Substitutions in a nanobody designed against a DUF2528 family protein

Target sequence, from an Oxalobacteraceae DUF2528 family protein (possibly a single domain): MSNWTRYTLTYDDTCSDVVVDVREPASAETVALCTEINGFWSGADERIKEADGDVVLAVLEMLCRRALYEDLTSLNALHDFTVRGVEGWPLLDGSEGIKLVSTERIEFDGDVSVETEPVGDVA

Starting nanobody sequence: EVQLVESGGGLVQAGGSLRLSCAASGSISSYSLQRWYRQAPGKQRELVASISSTGYLNYVDSVKGRFTISRDNAENTLYLQMNSLKPEDTAVYYCWDYKYGRGAGEYWGQGTQVTVSS

This is the structural model for those sequences.
Amino acid sequence: MSNWTRYTLTYDDTCSDVVVDVREPASAETVALCTEINGFWSGADERIKEADGDVVLAVLEMLCRRALYEDLTSLNALHDFTVRGVEGWPLLDGSEGIKLVSTERIEFDGDVSVETEPVGDVA
Amino acid sequence: EVQLVESGGGLVQAGGSLRLSCAASGSISSYSLQRWYRQAPGKQRELVASISSTGYLNYVDSVKGRFTISRDNAENTLYLQMNSLKPEDTAVYYCWDYKYGRGAGEYWGQGTQVTVSS
Repeated sequence: MSNWTRYTLTYDDTCSDVVVDVREPASAETVALCTEINGFWSGADERIKEADGDVVLAVLEMLCRRALYEDLTSLNALHDFTVRGVEGWPLLDGSEGIKLVSTERIEFDGDVSVETEPVGDVA
Repeated sequence: EVQLVESGGGLVQAGGSLRLSCAASGSISSYSLQRWYRQAPGKQRELVASISSTGYLNYVDSVKGRFTISRDNAENTLYLQMNSLKPEDTAVYYCWDYKYGRGAGEYWGQGTQVTVSS
């Protein structure tokens, strides 16, 4: 029986949560998987540096941003990552030891203000 | 592109054994998730066994203790050892591979028939 750790990642600008379960995050197997994921995408060394050398955290932070973006563009990040597949990512249904559990969709429900000024001939 | 070809199916008496092979062409990395599925006539395709890119194994309850999934990365081959076969194991067996790098996606074999007579 493997031990799983649940991570709740919050994107600070929107307060949107992404929940991810990871099997034995300190294990050599999970570290190797996350090293491969991180290495597919440019900026791999910088992500590790910003995560204080923790490649699992580096990958989860990247996943948080990518999953929130996927919800904006496809409207179903959970299905895309756990069923359809996303290039550069293993299937996140838990089969590889990472399970995307949920995403909190970004809402655009803040106030909008309007300012006007004349600008003359623009075309 | 990856092509998967199953072999080793056939007719066998209940209680017997078969070993299925799935040979892959093209580049198979150690980071592939691989599975066996089966489909009996008139039923939905179901997962039988999986092996993660790092070697973690899973089985459907009905085959636990009887079936063993394994792979040989040097030969690009996935195996399913099926022991203590029962008539309800009769199905077309498919191998399945998922890659997530360049050329990402799922790949299916054509299937091999397994028939277990009582």

The target site comprised a helical stretch bearing Glu29, Leu33, Glu36 and Phe40, a segment running from Val83 to Gly97, and the strand residue Arg23. It combined acidic side chains with a nonpolar patch at Trp89, Pro90 and Leu91. Residues were numbered sequentially along each chain, without an antibody numbering scheme. All structures and binding outcomes described here were computed, and none was measured.

Each mutant was compared with its parent, the best design up to that point. Substitutions were always made in the binder.

In the first mutant, Leu33Gly and Lys99Arg sharply lowered predicted binding. Binder Leu33, in CDR1, had rested against target Leu91, Ser95 and Glu96, whereas Lys99, in CDR3, had no consistent partner. The mutant could not be placed reliably on the target. Glycine may have left a gap in the interface, although the two effects were not separated. The starting design remained the parent.

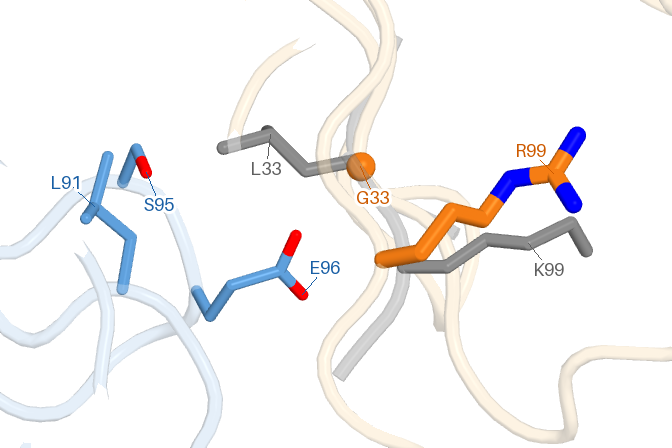
The Leu33Gly and Lys99Arg mutant near target Leu91, Ser95 and Glu96, with old side chains in gray, new ones in orange and target residues in blue. The close-ups each come from a single predicted structure, whose polar contacts are dashed; a bond that most other predictions lack is treated as absent in the text.

When Leu33Gln and Arg102Pro were introduced, predicted affinity rose. Binder Gln33 lay against target Pro90, Leu91 and Glu96 and hydrogen-bonded to Glu96 and the Leu91 backbone. Its amide plausibly suited this partly polar surface better than leucine. In CDR3, Pro102 packed against target Phe40, which arginine had only grazed. Binder Tyr31 also engaged Phe40 and the Glu36 backbone, while binder Ser53 lost its bonds to target Glu96. This mutant became the parent.

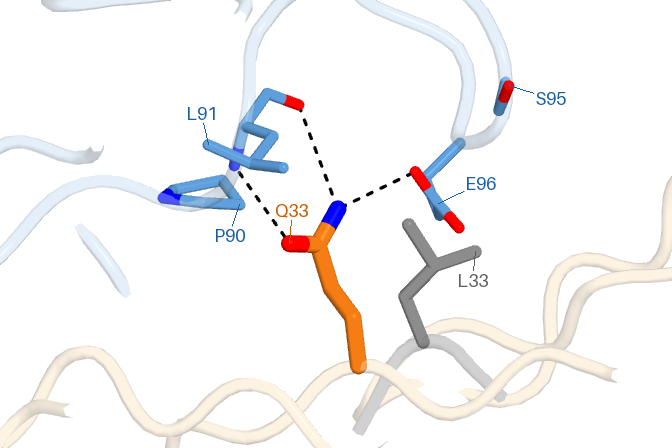
Leu33Gln with target Pro90, Leu91, Ser95 and Glu96.

Tyr56Arg with Tyr100Arg pushed predicted binding downward. In CDR2, binder Tyr56 had covered target Arg23 and Ser95 to Gly97. Arginine there formed a salt bridge with target Glu29 but sat close to the like charge of Arg23. In CDR3, Arg100 paired with target Glu36 and kept the backbone bond to Gly88, yet lost the tyrosine's packing against Gly88 and Pro90. Binder Tyr31 also lost its hold on target Phe40. The new salt bridges apparently did not make up for these losses, and the parent was retained.

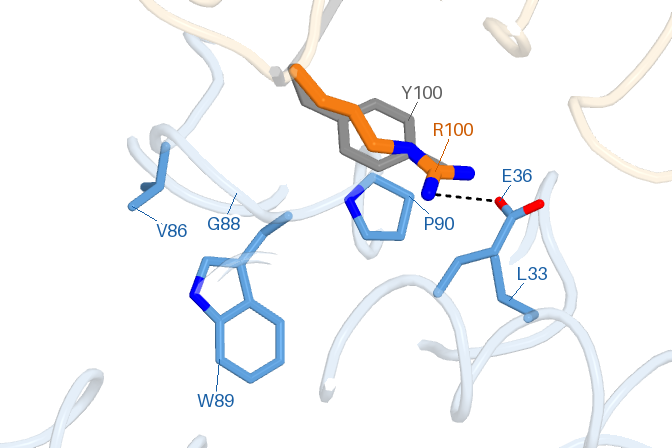
Tyr100Arg with target Leu33, Glu36, Val86, Gly88, Trp89 and Pro90.

Ser53Lys with Tyr100Phe was predicted to be a major setback. Binder Ser53, in CDR2, and Tyr100 had both hydrogen-bonded to target Glu36. Both hydroxyls were removed, and no dependable complex was obtained. Lysine could in principle pair with glutamate, but may have been too long for the serine's place. Neither substitution was kept.

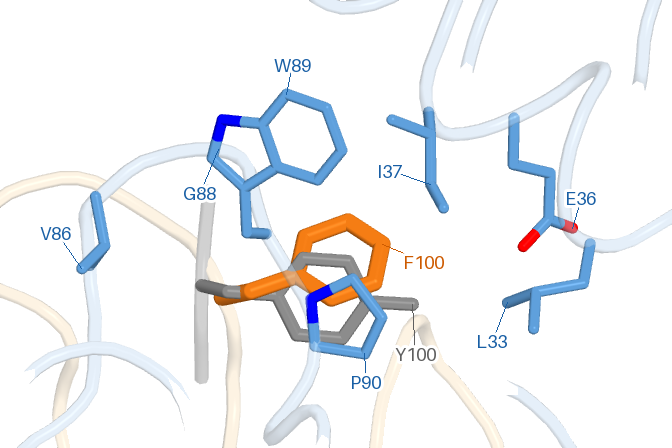
Tyr100Phe with target Glu36, Gly88, Trp89, Pro90 and their neighbors.

Predicted affinity for the Ser53Lys and Tyr56Ser mutant went down steeply. Besides removing the binder's Ser53 hydroxyl from target Glu36, this pair took away the ring that had lain over target Arg23 and Ser95 to Gly97. The binding orientation was again uncertain. Lys53 was common to this mutant and the previous one, but its own effect was not isolated. The parent was unchanged.

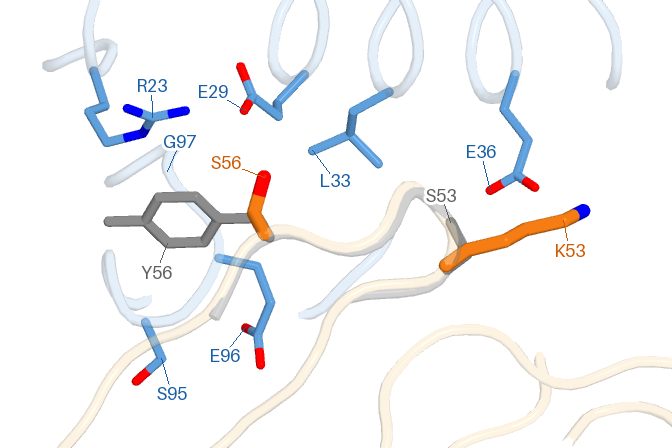
Tyr56Ser and Ser53Lys, laid onto the parent's pose, near target Arg23, Glu29, Glu36 and Glu96.

Here, Tyr31Phe and Tyr56Pro greatly reduced modelled binding. Binder Tyr31, in CDR1, had packed against target Glu36 and Phe40 and hydrogen-bonded to their backbones. Phenylalanine lacks a hydroxyl for such bonds, while proline at position 56 removed an aromatic surface and could have distorted CDR2. No reliable pose emerged, and the pair was discarded.

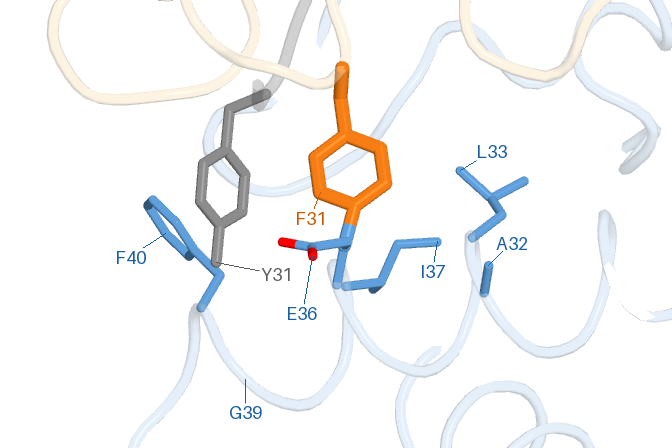
Tyr31Phe with target Glu36, Gly39, Phe40 and nearby helix residues.

With Gly103Glu and Glu106Gln in the binder, predicted affinity increased. Neither CDR3 position had previously made a consistent contact, and Glu103 still made none. Gln106, however, hydrogen-bonded to the backbones of target Val83 and Arg84. An amide can donate hydrogen bonds to backbone carbonyls, which a charged glutamate cannot, and this offered a plausible explanation. Binder Tyr98 also gained a bond to the target Trp89 backbone, while binder Gln33 lost packing against Leu91. Both substitutions were carried forward.

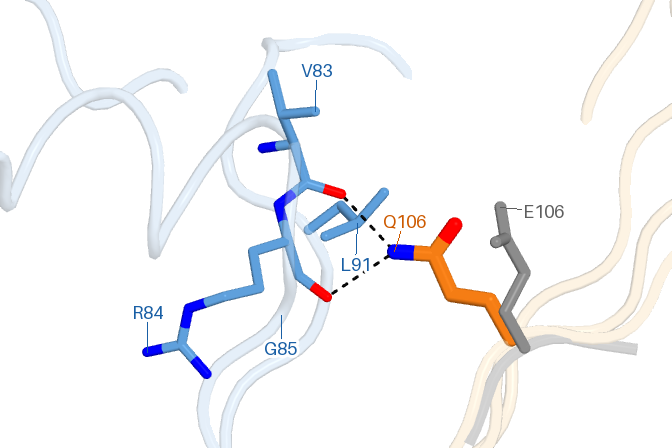
Glu106Gln with target Val83, Arg84, Gly85 and Leu91.

Ser50Asn with Tyr98Phe moved predicted binding downward. In CDR2, binder Asn50 preserved the serine's bond to the target Ser95 backbone and added one to Glu96. In CDR3, Phe98 still packed against target Gly85, Pro90 and Leu91 but lost the tyrosine's bonds to the Val86 and Trp89 backbones. Binder Arg35, in CDR1, also lost a salt bridge to target Glu96. Either loss may have contributed, and the parent was kept.

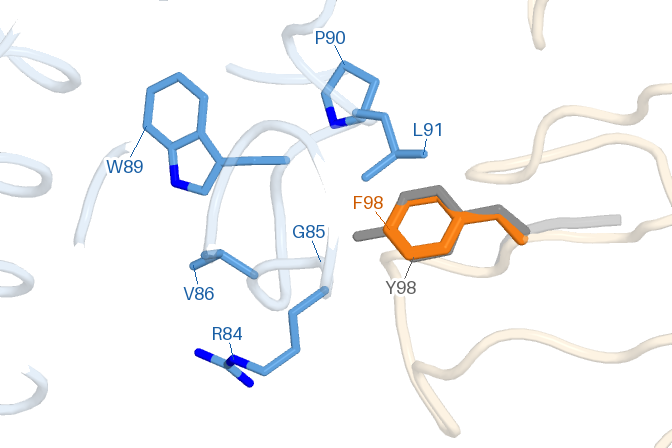
Tyr98Phe with target Gly85, Val86, Trp89, Pro90 and Leu91.

Ser30Tyr with Tyr31Arg was likely a large step backward for predicted binding. Binder position 30 only brushed target Glu36, whether it held serine or tyrosine. Arg31 scarcely reached target Glu36 and Phe40, giving up the packing and hydrogen bonds of Tyr31 without forming a salt bridge. The helix seemed to favor a ring bearing a hydroxyl over a positive charge. The mutant was not adopted.

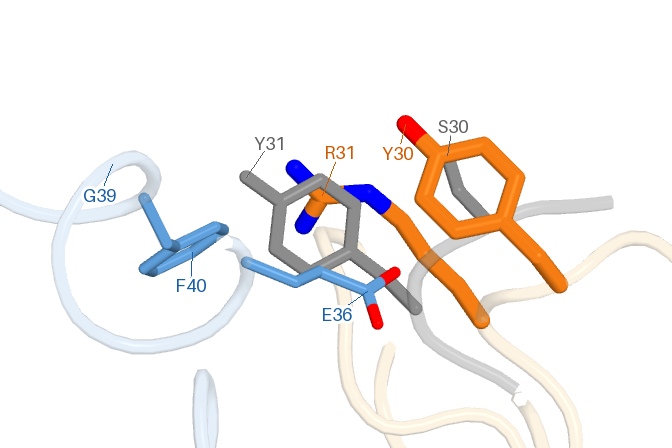
Tyr31Arg and Ser30Tyr with target Glu36, Gly39 and Phe40.

Predicted affinity for the Tyr98His and Pro102Thr mutant went up. Binder His98 stayed against target Pro90 and Leu91 but lacked the tyrosine's contact with Gly85 and its bonds to the Val86 and Trp89 backbones. Thr102, like the proline in this parent, only skimmed target Phe40 and Glu87. The contacts did not explain the gain, although it suggested that the Tyr98 hydroxyl was dispensable. This mutant became the parent.

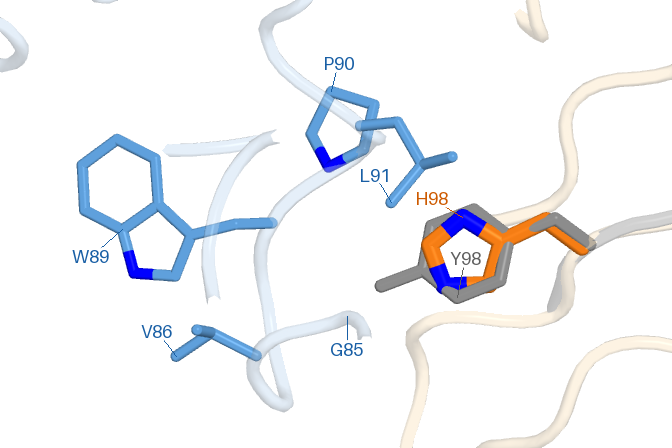
Tyr98His with target Gly85, Val86, Trp89, Pro90 and Leu91.

Here, Arg35Met and Tyr100Asn lowered predicted binding substantially. Binder Arg35 had formed salt bridges with target Asp93 and Glu96, which neutral methionine could not reproduce. Asparagine at position 100 was probably too small to cover target Gly88 to Pro90 while reaching Glu36. The modelled complex was unreliable, and the parent stood.

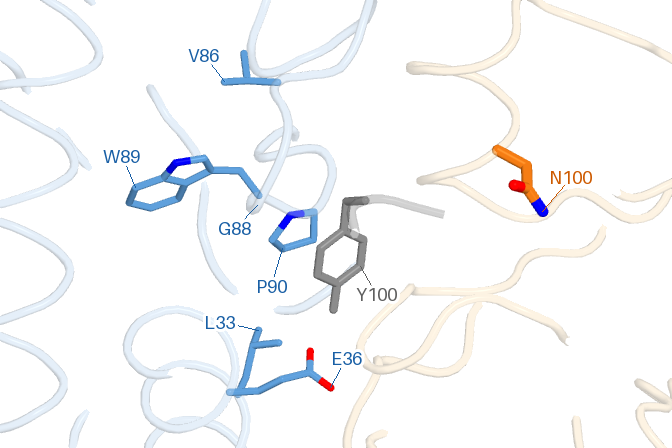
Tyr100Asn, laid onto the parent's pose, with target Glu36, Gly88, Trp89 and Pro90.

When Ser30Asn and Ser50Arg were introduced, predicted affinity fell markedly. Binder Asn30 had no stable contact. Arg50 merely leaned on target Ser95, whereas the parent's serine had bonded to the Ser95 backbone and to Glu96. Binder Arg35 and Tyr56 both lost contact with target Glu96, and Tyr56 lost a hydrogen bond to target Arg23. A larger residue at position 50 may have disturbed this polar network. Neither change was retained.

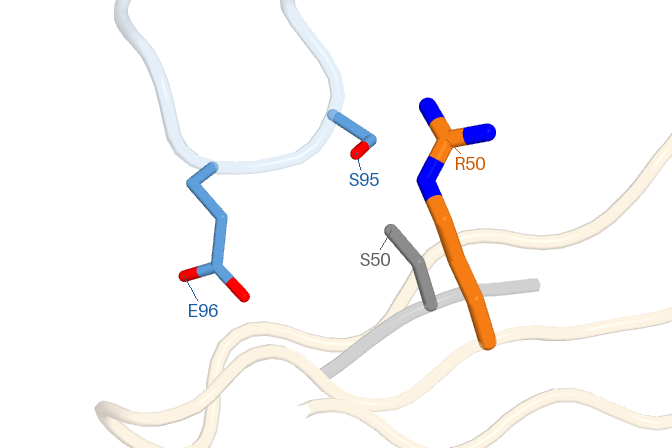
Ser50Arg with target Ser95 and Glu96.

Gln33Asn with Ser53His drove predicted binding down. Binder Asn33 touched target Glu96 but lost the glutamine's hydrogen bonds and its packing against Pro90 and Leu91, consistent with a side chain one methylene too short. His53 rested on target Glu36 without the serine's hydrogen bond. Binder Tyr31 and Ser50 also lost bonds to target Glu36 and Glu96, respectively. The parent was retained.

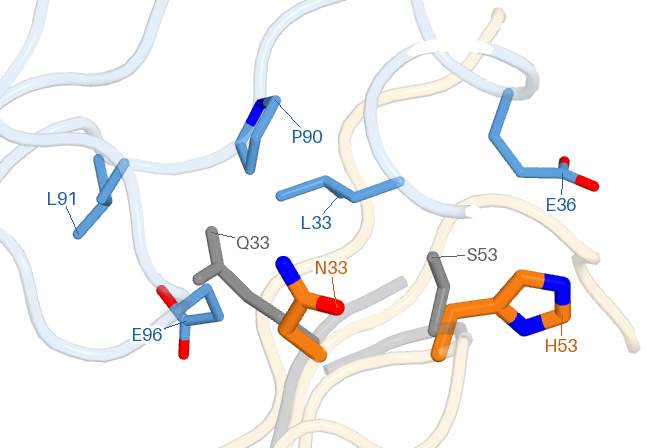
Gln33Asn and Ser53His with target Leu33, Glu36, Pro90, Leu91 and Glu96.

Ser30Asn with Tyr100Phe was predicted to be a severe setback. Binder Asn30 again found no lasting partner. Phe100 packed against target Leu33, Trp89 and Pro90 but lost the bonds to Glu36 and the Gly88 backbone, and binder Tyr31 lost its hydrogen bonds to the target helix. The Tyr100 hydroxyl may therefore have helped to position both CDR1 and CDR3. The mutant was set aside.

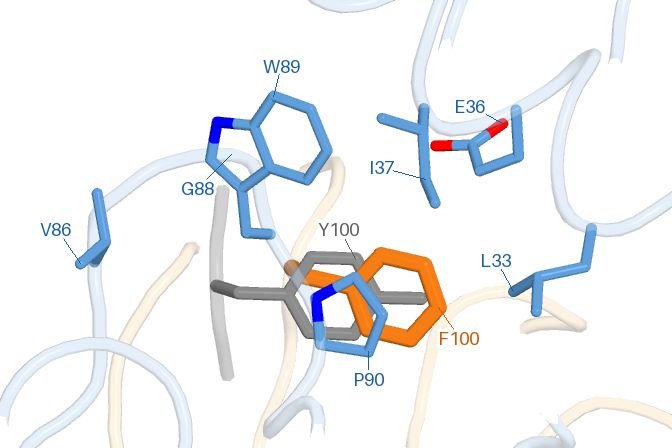
Tyr100Phe with target Leu33, Glu36, Gly88, Trp89 and Pro90.

Predicted affinity for the Trp96Tyr and His98Lys mutant dropped sharply. Both binder CDR3 residues had packed against target Leu91, and His98 also against Pro90. A smaller ring and a flexible, charged chain may have covered this nonpolar patch poorly, but no trustworthy pose was available to show this. The parent was unchanged.

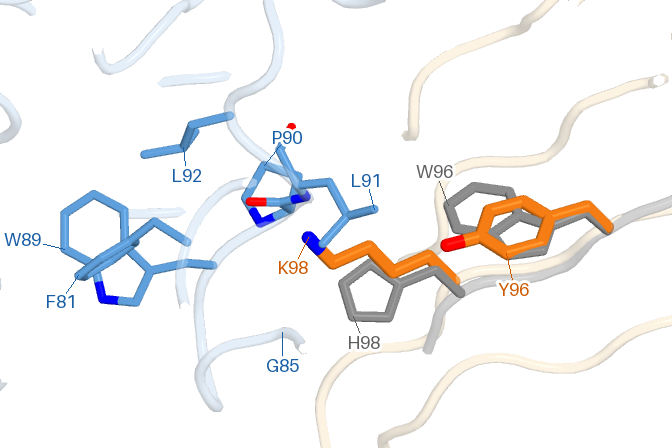
His98Lys and Trp96Tyr, laid onto the parent's pose, near target Trp89, Pro90 and Leu91.

Here, Ser50Asn and Gln106Asn strongly reduced modelled binding. Binder Asn50 hardly touched target Ser95 and made neither of the serine's hydrogen bonds. The shorter Asn106 bonded to the target Arg84 backbone but no longer to Val83. The binder's Arg35 salt bridge to target Glu96 was lost, as in every mutant at position 50, along with the bond from binder Tyr56 to target Arg23. This pair was not kept.

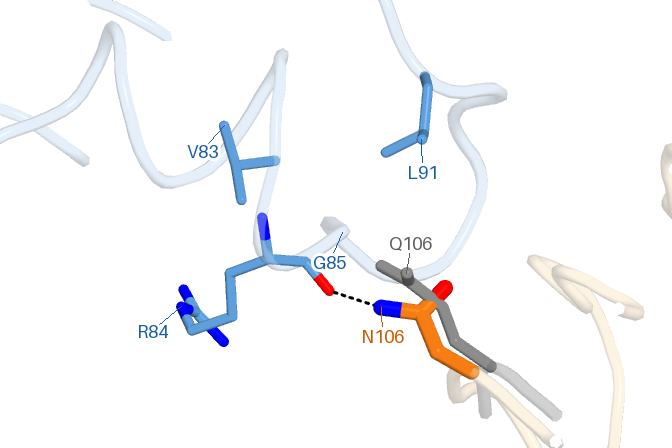
Gln106Asn with target Val83, Arg84, Gly85 and Leu91.

The best design overall was the parent established by Tyr98His and Pro102Thr. Relative to the start, it carried Leu33Gln, Tyr98His, Arg102Thr, Gly103Glu and Glu106Gln. It was predicted to bind far better, and its interface was modelled with confidence.

Final nanobody sequence: EVQLVESGGGLVQAGGSLRLSCAASGSISSYSQQRWYRQAPGKQRELVASISSTGYLNYVDSVKGRFTISRDNAENTLYLQMNSLKPEDTAVYYCWDHKYGTEAGQYWGQGTQVTVSS

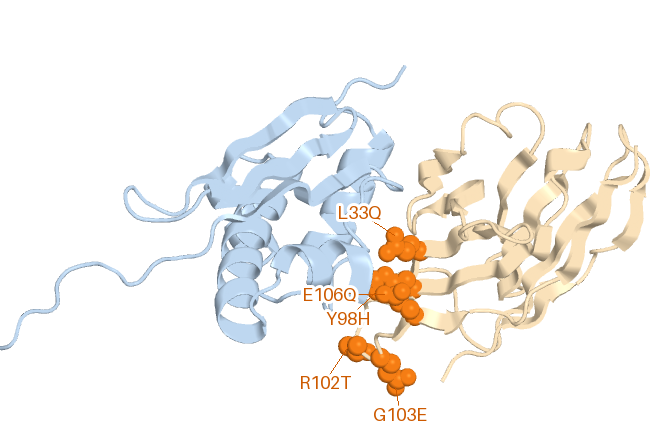
The final complex, with the target in pale blue, the binder in pale orange and side chains differing from the start as orange spheres.

Because substitutions were paired, preferences at single positions remained inferences. At the target helix, the predictions favored tyrosines at binder positions 31 and 100 and a small hydroxyl at 53, all engaging target Glu36, with Tyr31 also meeting Phe40 and Tyr100 covering Gly88 to Pro90. Target Pro90 and Leu91 were best served by the binder rings of Trp96 and His98. Around target Asp93 to Gly97, the predictions favored binder Arg35 for salt bridges, a compact Ser50, and Tyr56 extending to target Arg23. Glutamines at binder positions 33 and 106 supplied amides long enough to reach the target backbone at Leu91 and at Val83 and Arg84.

The predictions argued against removing the hydroxyls of binder Tyr31 and Tyr100, shortening either glutamine, enlarging Ser50 or Ser53, or replacing Tyr56. Although the site was acidic, every mutant that introduced lysine or arginine was predicted to bind less well. The favored binder relied on aromatic packing and well-placed neutral hydrogen-bond donors around its existing Arg35.